The target was the plasmid maintenance system killer protein from Micrococcales.

Target sequence: MEVLYSDKKLRQICTSDKAMRKAHPEPIPKNLRNRIKQLESALVVADVLDGLGKWHPLTGRGVLVYGASLSANYRLVVQFSETGSSCTAEVQSIEDYH

Starting binder sequence: NKKKKKKKKELLERMEQLLKKMPGPFRKFYELLKSGKFTEKDLEALKILMKIYAKSKSQARMYKRFLEYVKQYAKLQKQ

Predicted complex (target, then binder):
Amino acid sequence: MEVLYSDKKLRQICTSDKAMRKAHPEPIPKNLRNRIKQLESALVVADVLDGLGKWHPLTGRGVLVYGASLSANYRLVVQFSETGSSCTAEVQSIEDYH
Amino acid sequence: NKKKKKKKKELLERMEQLLKKMPGPFRKFYELLKSGKFTEKDLEALKILMKIYAKSKSQARMYKRFLEYVKQYAKLQKQ
């Protein structure tokens, strides 16, 4: 599906090996690459949710907002949209669980 | 347009792969969808069939995934 980013710096972190390794130590870069690949290859939201990464709803953050594991302490936050002709995923943040 | 046709083809291919692992009655919804005869009544019937046949979490996830493909394909046909 189309992958959108909430801001330019987050896009760089999620799409550049140099930027993601500068921002976070392993295993976050490895898992982040895998999560973005999941989003890009999916046709529907269930394609993502049925995959690896412990995808889970983030209730109270809005409709179709999900978290996925990047490490023991960090997650990727993604909002999906099913409006229009195809699904989209907006990467909103990389967050500490705490 | 080409992008829409490519996406419809990909959805059909993924639905066919799932149907190989699904109970036979699900195939009629795929055929109705492919022929352009799929209705809102068929969507409701599909949801009921999923509840009847899902006996495990794995089956329920598979059938939900199929439903999502069906919904997306139906959306593309209405344009």

None of these binders was made or assayed; all structures and binding effects are computed predictions.

## R14E

The R14E mutant's predicted affinity, compared with that of the starting sequence, was lower. In the binder's first helix, R14 had formed a salt bridge with target D47, hydrogen-bonded to the backbone of S41 and rested against L43. The mutant could not be placed reliably, but glutamate cannot donate that hydrogen bond and would probably repel D47.

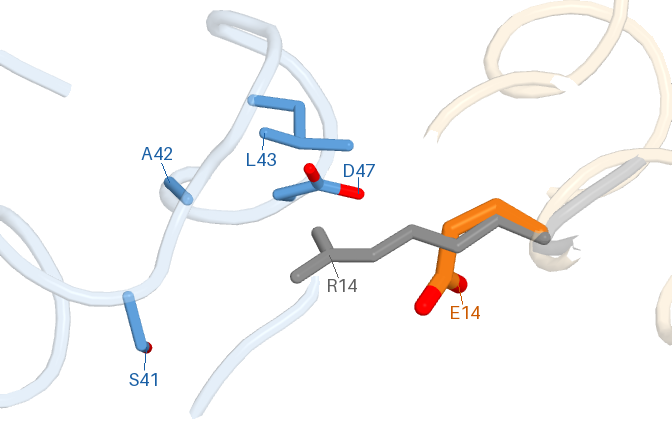
R14E overlaid on the parent pose, with the old side chain gray, the new one orange, and target S41, L43 and D47 blue. Dashes in these pictures mark polar contacts in a single prediction; the discussion ignores those that don't recur across predictions.

## R14K, R65E and Q72S

When it came to R14K with R65E and Q72S, predicted binding got worse. Both arginines had paired with target D47, R65 from helix 4, while Q72 had hydrogen-bonded to the target's S85 backbone. No dependable binding mode emerged. An acid facing D47 was a plausible liability, though the three effects could not be separated.

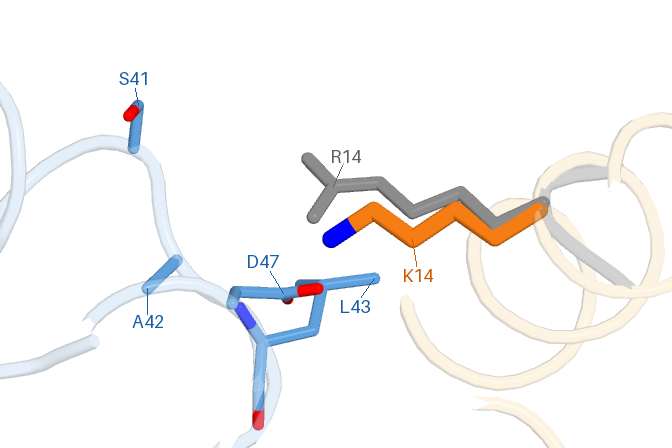
R14K superposed on the parent pose near target S41, L43 and D47.

## Q72N

Q72N left the design a weaker binder in the prediction. Asparagine kept the amide that had met the target's S85 backbone, but on a shorter side chain. It may have positioned that polar group poorly, although the pose was too uncertain to tell.

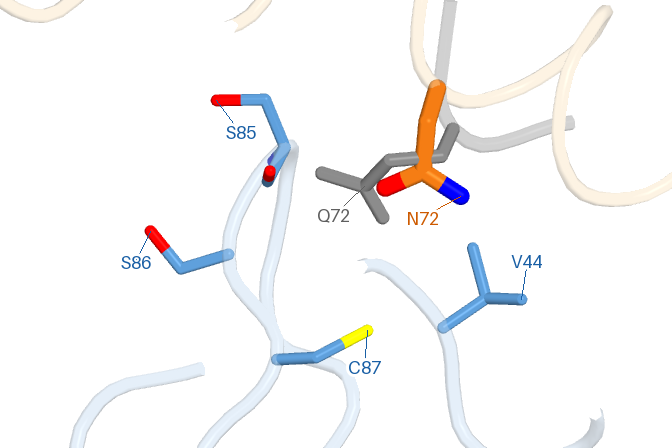
Q72N beside target V44, S85, S86 and C87.

## E10Y, Q72Y and Q79N

For predicted binding, the combination of E10Y, Q72Y and Q79N was harmful. Binder E10 had only grazed target L43, as the terminal Q79 had grazed target S85, so Q72 held the firmest contact of the three. A ring there might have crowded the target's loop, but the mutant had no clear pose and no single cause was isolated.

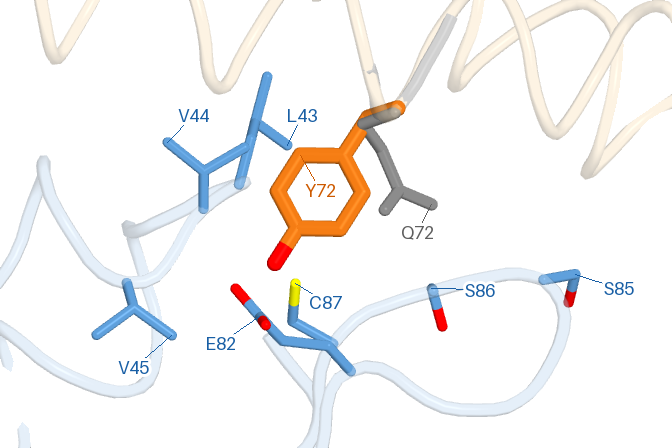
Q72Y overlaid on the parent pose among target V44, E82, S85 and C87.

## L11A

The L11A mutant's computed affinity fell below that of the parent sequence. L11, in helix 1, had lain against L43 in a target loop. Alanine's methyl group probably covered too little of that hydrophobic side chain, and the mutant found no well-defined placement.

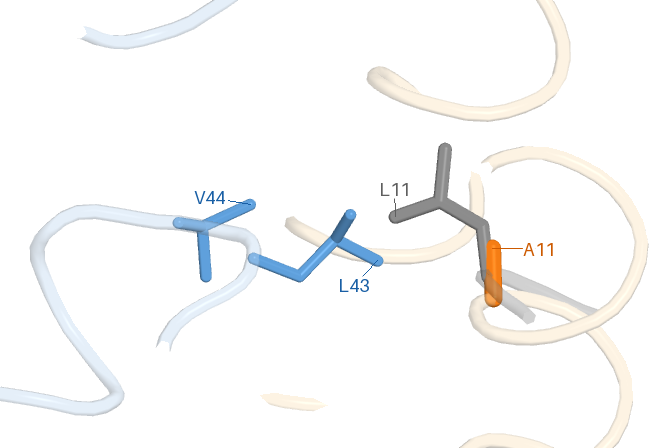
L11A opposite target L43 and V44.

## Q72E

With Q72E, predicted binding stayed about where it was. E72 gave up the hydrogen bond to the target's S85 backbone and leaned on V44, while binder Q79 bonded to that backbone instead. Binder K7 lost its hydrogen bond to target S86 but gained contact with L43. These exchanges may have balanced, and the starting design remained the parent sequence.

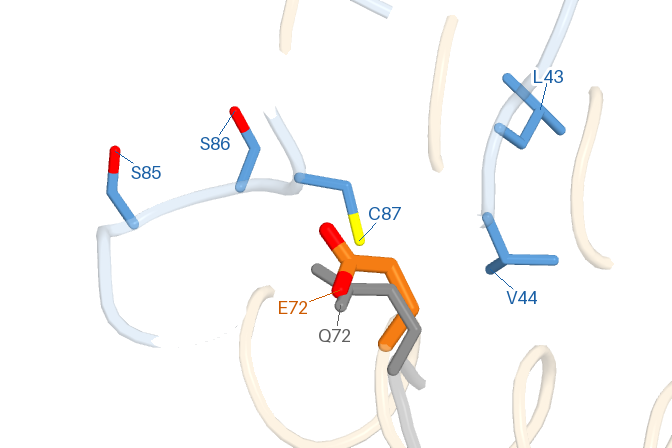
Q72E near target L43, V44, S85 and S86.

## R65M

R65M made for a weaker predicted binder. R65 had lain across target A46 and D47, pairing with the latter's charge. Methionine offered length but no hydrogen-bond donor for the carboxylate, a likely reason why the mutant lacked a reliable pose.

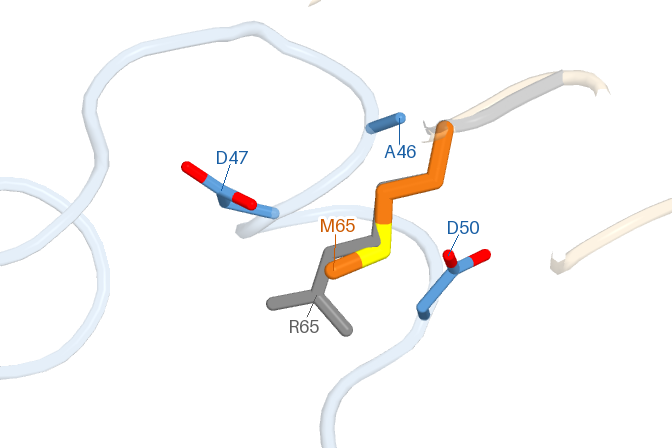
R65M superposed on the parent pose beside target A46, D47 and D50.

## K64N

For modelled binding, K64N was beneficial. K64, in helix 4, had made no lasting contact with the target, and N64 merely brushed target A46, so the contacts did not explain the gain. This mutant became the parent sequence.

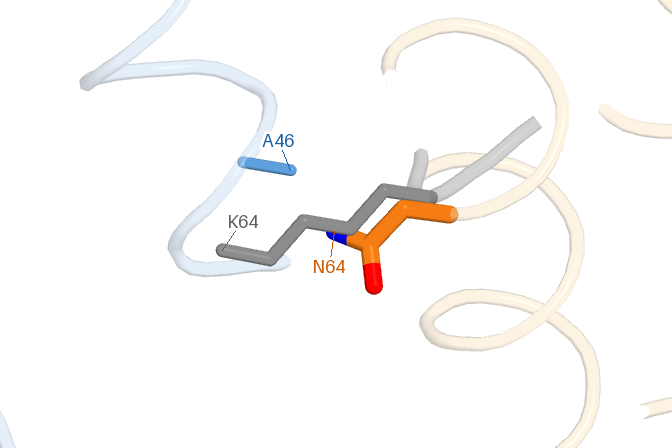
K64N next to target A46.

## E68Q, Q72V and K75A

With E68Q, Q72V and K75A together, predicted affinity was far higher than that of the parent sequence. Q68 preserved the packing against target V44 and A46 and the hydrogen bonds to the V45 and A46 backbone, while removing a negative charge near target E82.

V72 exchanged a hydrogen bond to the target's S85 backbone for packing against that residue. A75 lost lysine's bond to the target's E82 backbone and settled against G84 and S85. Binder K7 lost its packing on target S86 but bonded to the S85 backbone, and binder Q79 also bonded to S85.

Less repulsion and a closer fit to the loop may both have contributed, but no mutation could be credited alone. All three were carried forward.

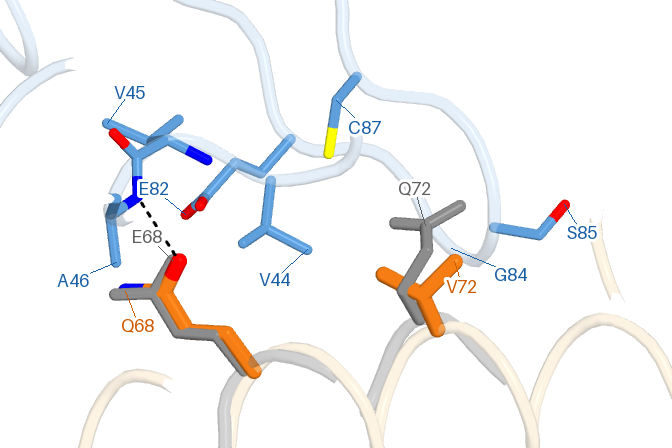
E68Q and Q72V among target V44, V45, A46, E82 and S85.

## R65D

When it came to R65D, computed binding got much worse. In the new parent sequence, R65 formed salt bridges with both D47 and D50 of the target. Aspartate presumably turned that attraction into repulsion, and no trustworthy pose remained.

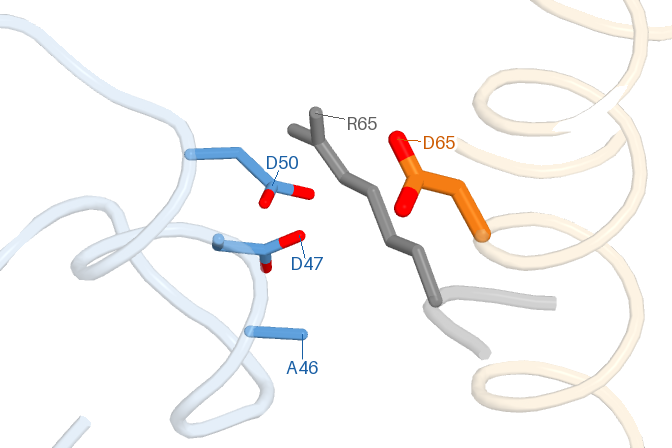
R65D facing target A46, D47 and D50.

## N64L

N64L left a far weaker binder, by prediction. Leucine lost asparagine's faint touch on target A46, and binder Q68 lost its hydrogen bond to the target's V45 backbone. Position 64 may have acted indirectly, though these small changes hardly accounted for so large an effect.

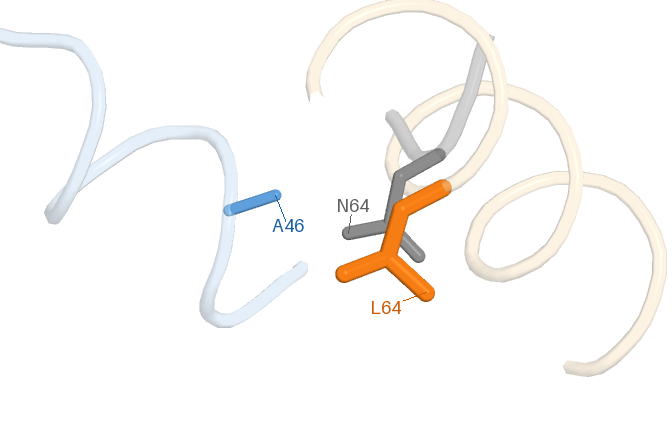
N64L near target A46.

## R65V

For predicted binding, R65V was very harmful. The salt bridges disappeared, and valine only skimmed target A46, D47 and D50. Binder Q68 also lost its packing on target A46 and its bonds to the V45 and A46 backbone, suggesting that position 65 helped to seat the next helical turn.

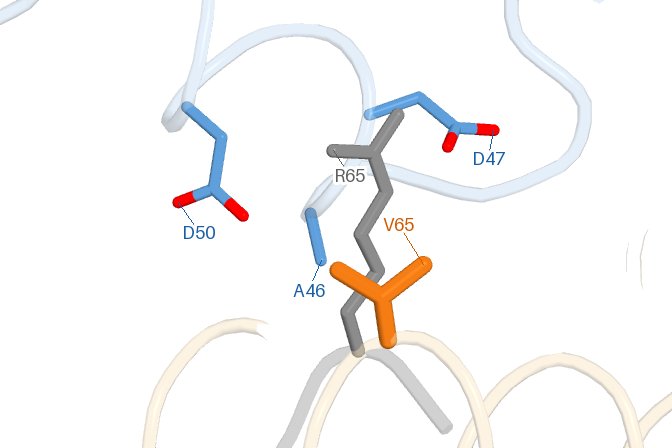
R65V opposite target A46, D47 and D50.

## R65H

The R65H mutant's modelled affinity was higher than that of the parent sequence. Histidine kept the packing against target A46 and D47 and replaced the salt bridges with hydrogen bonds to D47 and D50. Binder V72 also gained contact with target V44. The acidic pair apparently needed a well-placed hydrogen-bond donor more than a full positive charge. R65H joined the parent sequence.

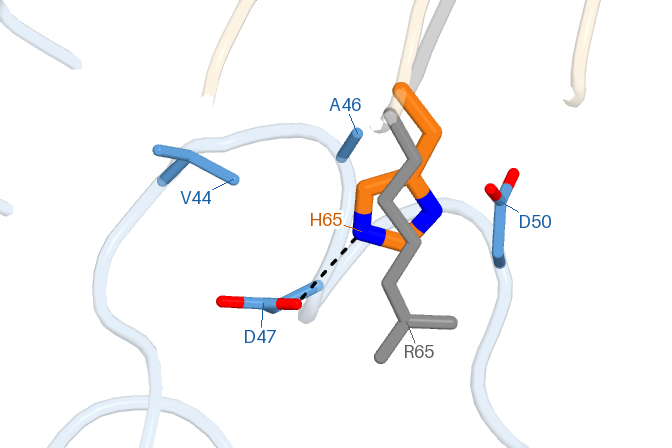
R65H with target V44, A46, D47 and D50.

## E10M, H65R and Q68E

With E10M, H65R and Q68E, predicted binding got worse. M10 packed against target L43, which E10 had scarcely reached, and R65 restored the salt bridges to target D47 and D50. However, E68 again brought like charge near target E82, and binder V72 lost contact with target V44. The two reversions plausibly outweighed any benefit from methionine, which was never tried alone.

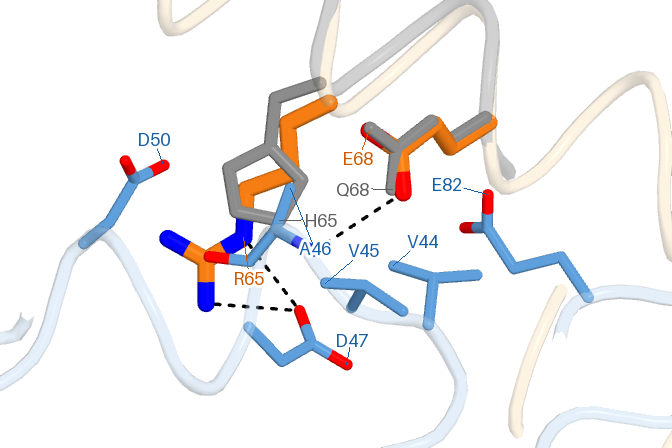
Q68E and H65R near target V44, A46, D47, D50 and E82.

## L11N

L11N made the design a much weaker binder in the computation. A polar amide replaced the leucine that had covered target L43, and the complex became ill-defined. Together with L11A, this suggested a need for a sizeable hydrophobic side chain.

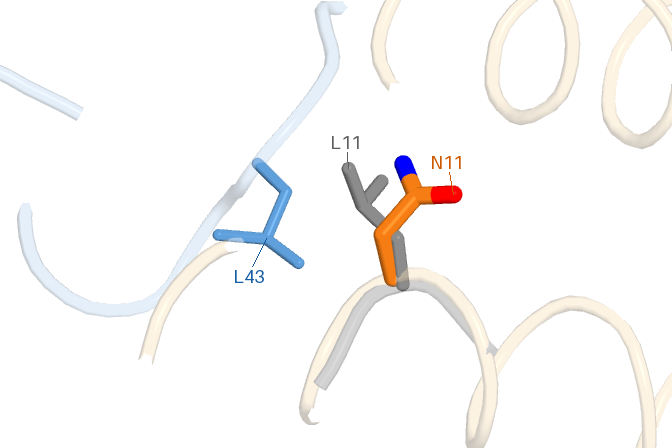
L11N overlaid on the parent pose beside target L43.

## Q68W

For expected binding, Q68W was severely harmful. Tryptophan lay against target V44 and E82 but lost glutamine's packing and backbone hydrogen bond at target A46. Aromatic bulk seemed a poor substitute for that directional contact, and Q68 was retained.

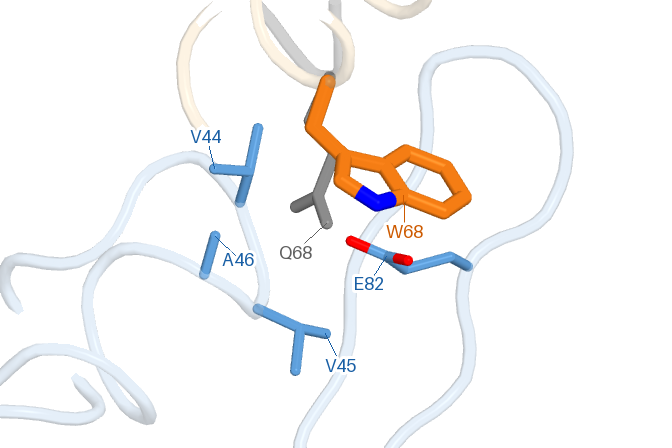
Q68W among target V44, V45, A46 and E82.

## The final sequence and the target's preferences

The best design carried K64N, R65H, E68Q, Q72V and K75A. It was predicted to bind far better than the starting sequence, through a confidently modelled interface.

Final binder sequence: NKKKKKKKKELLERMEQLLKKMPGPFRKFYELLKSGKFTEKDLEALKILMKIYAKSKSQARMYNHFLQYVKVYAALQKQ

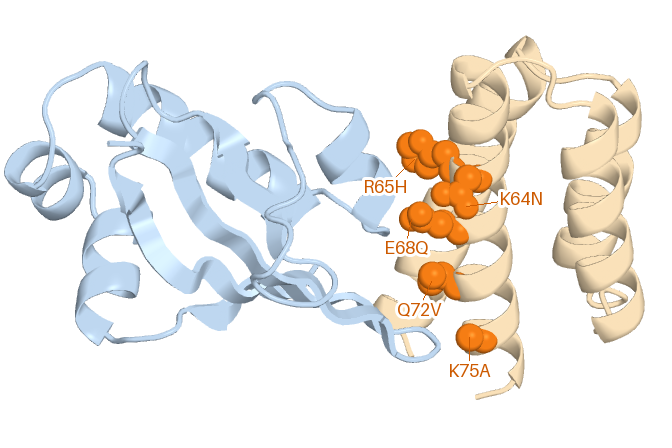
The whole final complex, with the target pale blue, the binder pale orange, and side chains that differ from the start as orange spheres.

In binder helix 1, the predictions favored a large hydrophobic residue, L11, against target L43, and R14 reaching target S41 and D47. In helix 4, they favored a hydrogen-bond donor at 65 for target D47 and D50, with histidine ahead of arginine. Asparagine was preferred at 64 for unclear reasons.

As a group, they favored a neutral amide at 68 for the target's A46 backbone and small nonpolar residues at 72 and 75 against target V44, G84 and S85. Binder Y69 contacted target V44 and D47 but was never varied, nor were R61, against target D50, or K7 and L76, which joined Q79 around target S85.

The predictions disfavored acids at binder positions 14 and 65, nonpolar replacements at 64 and 65, a small or polar residue at 11, asparagine at 72, and tryptophan or, less certainly, glutamate at 68.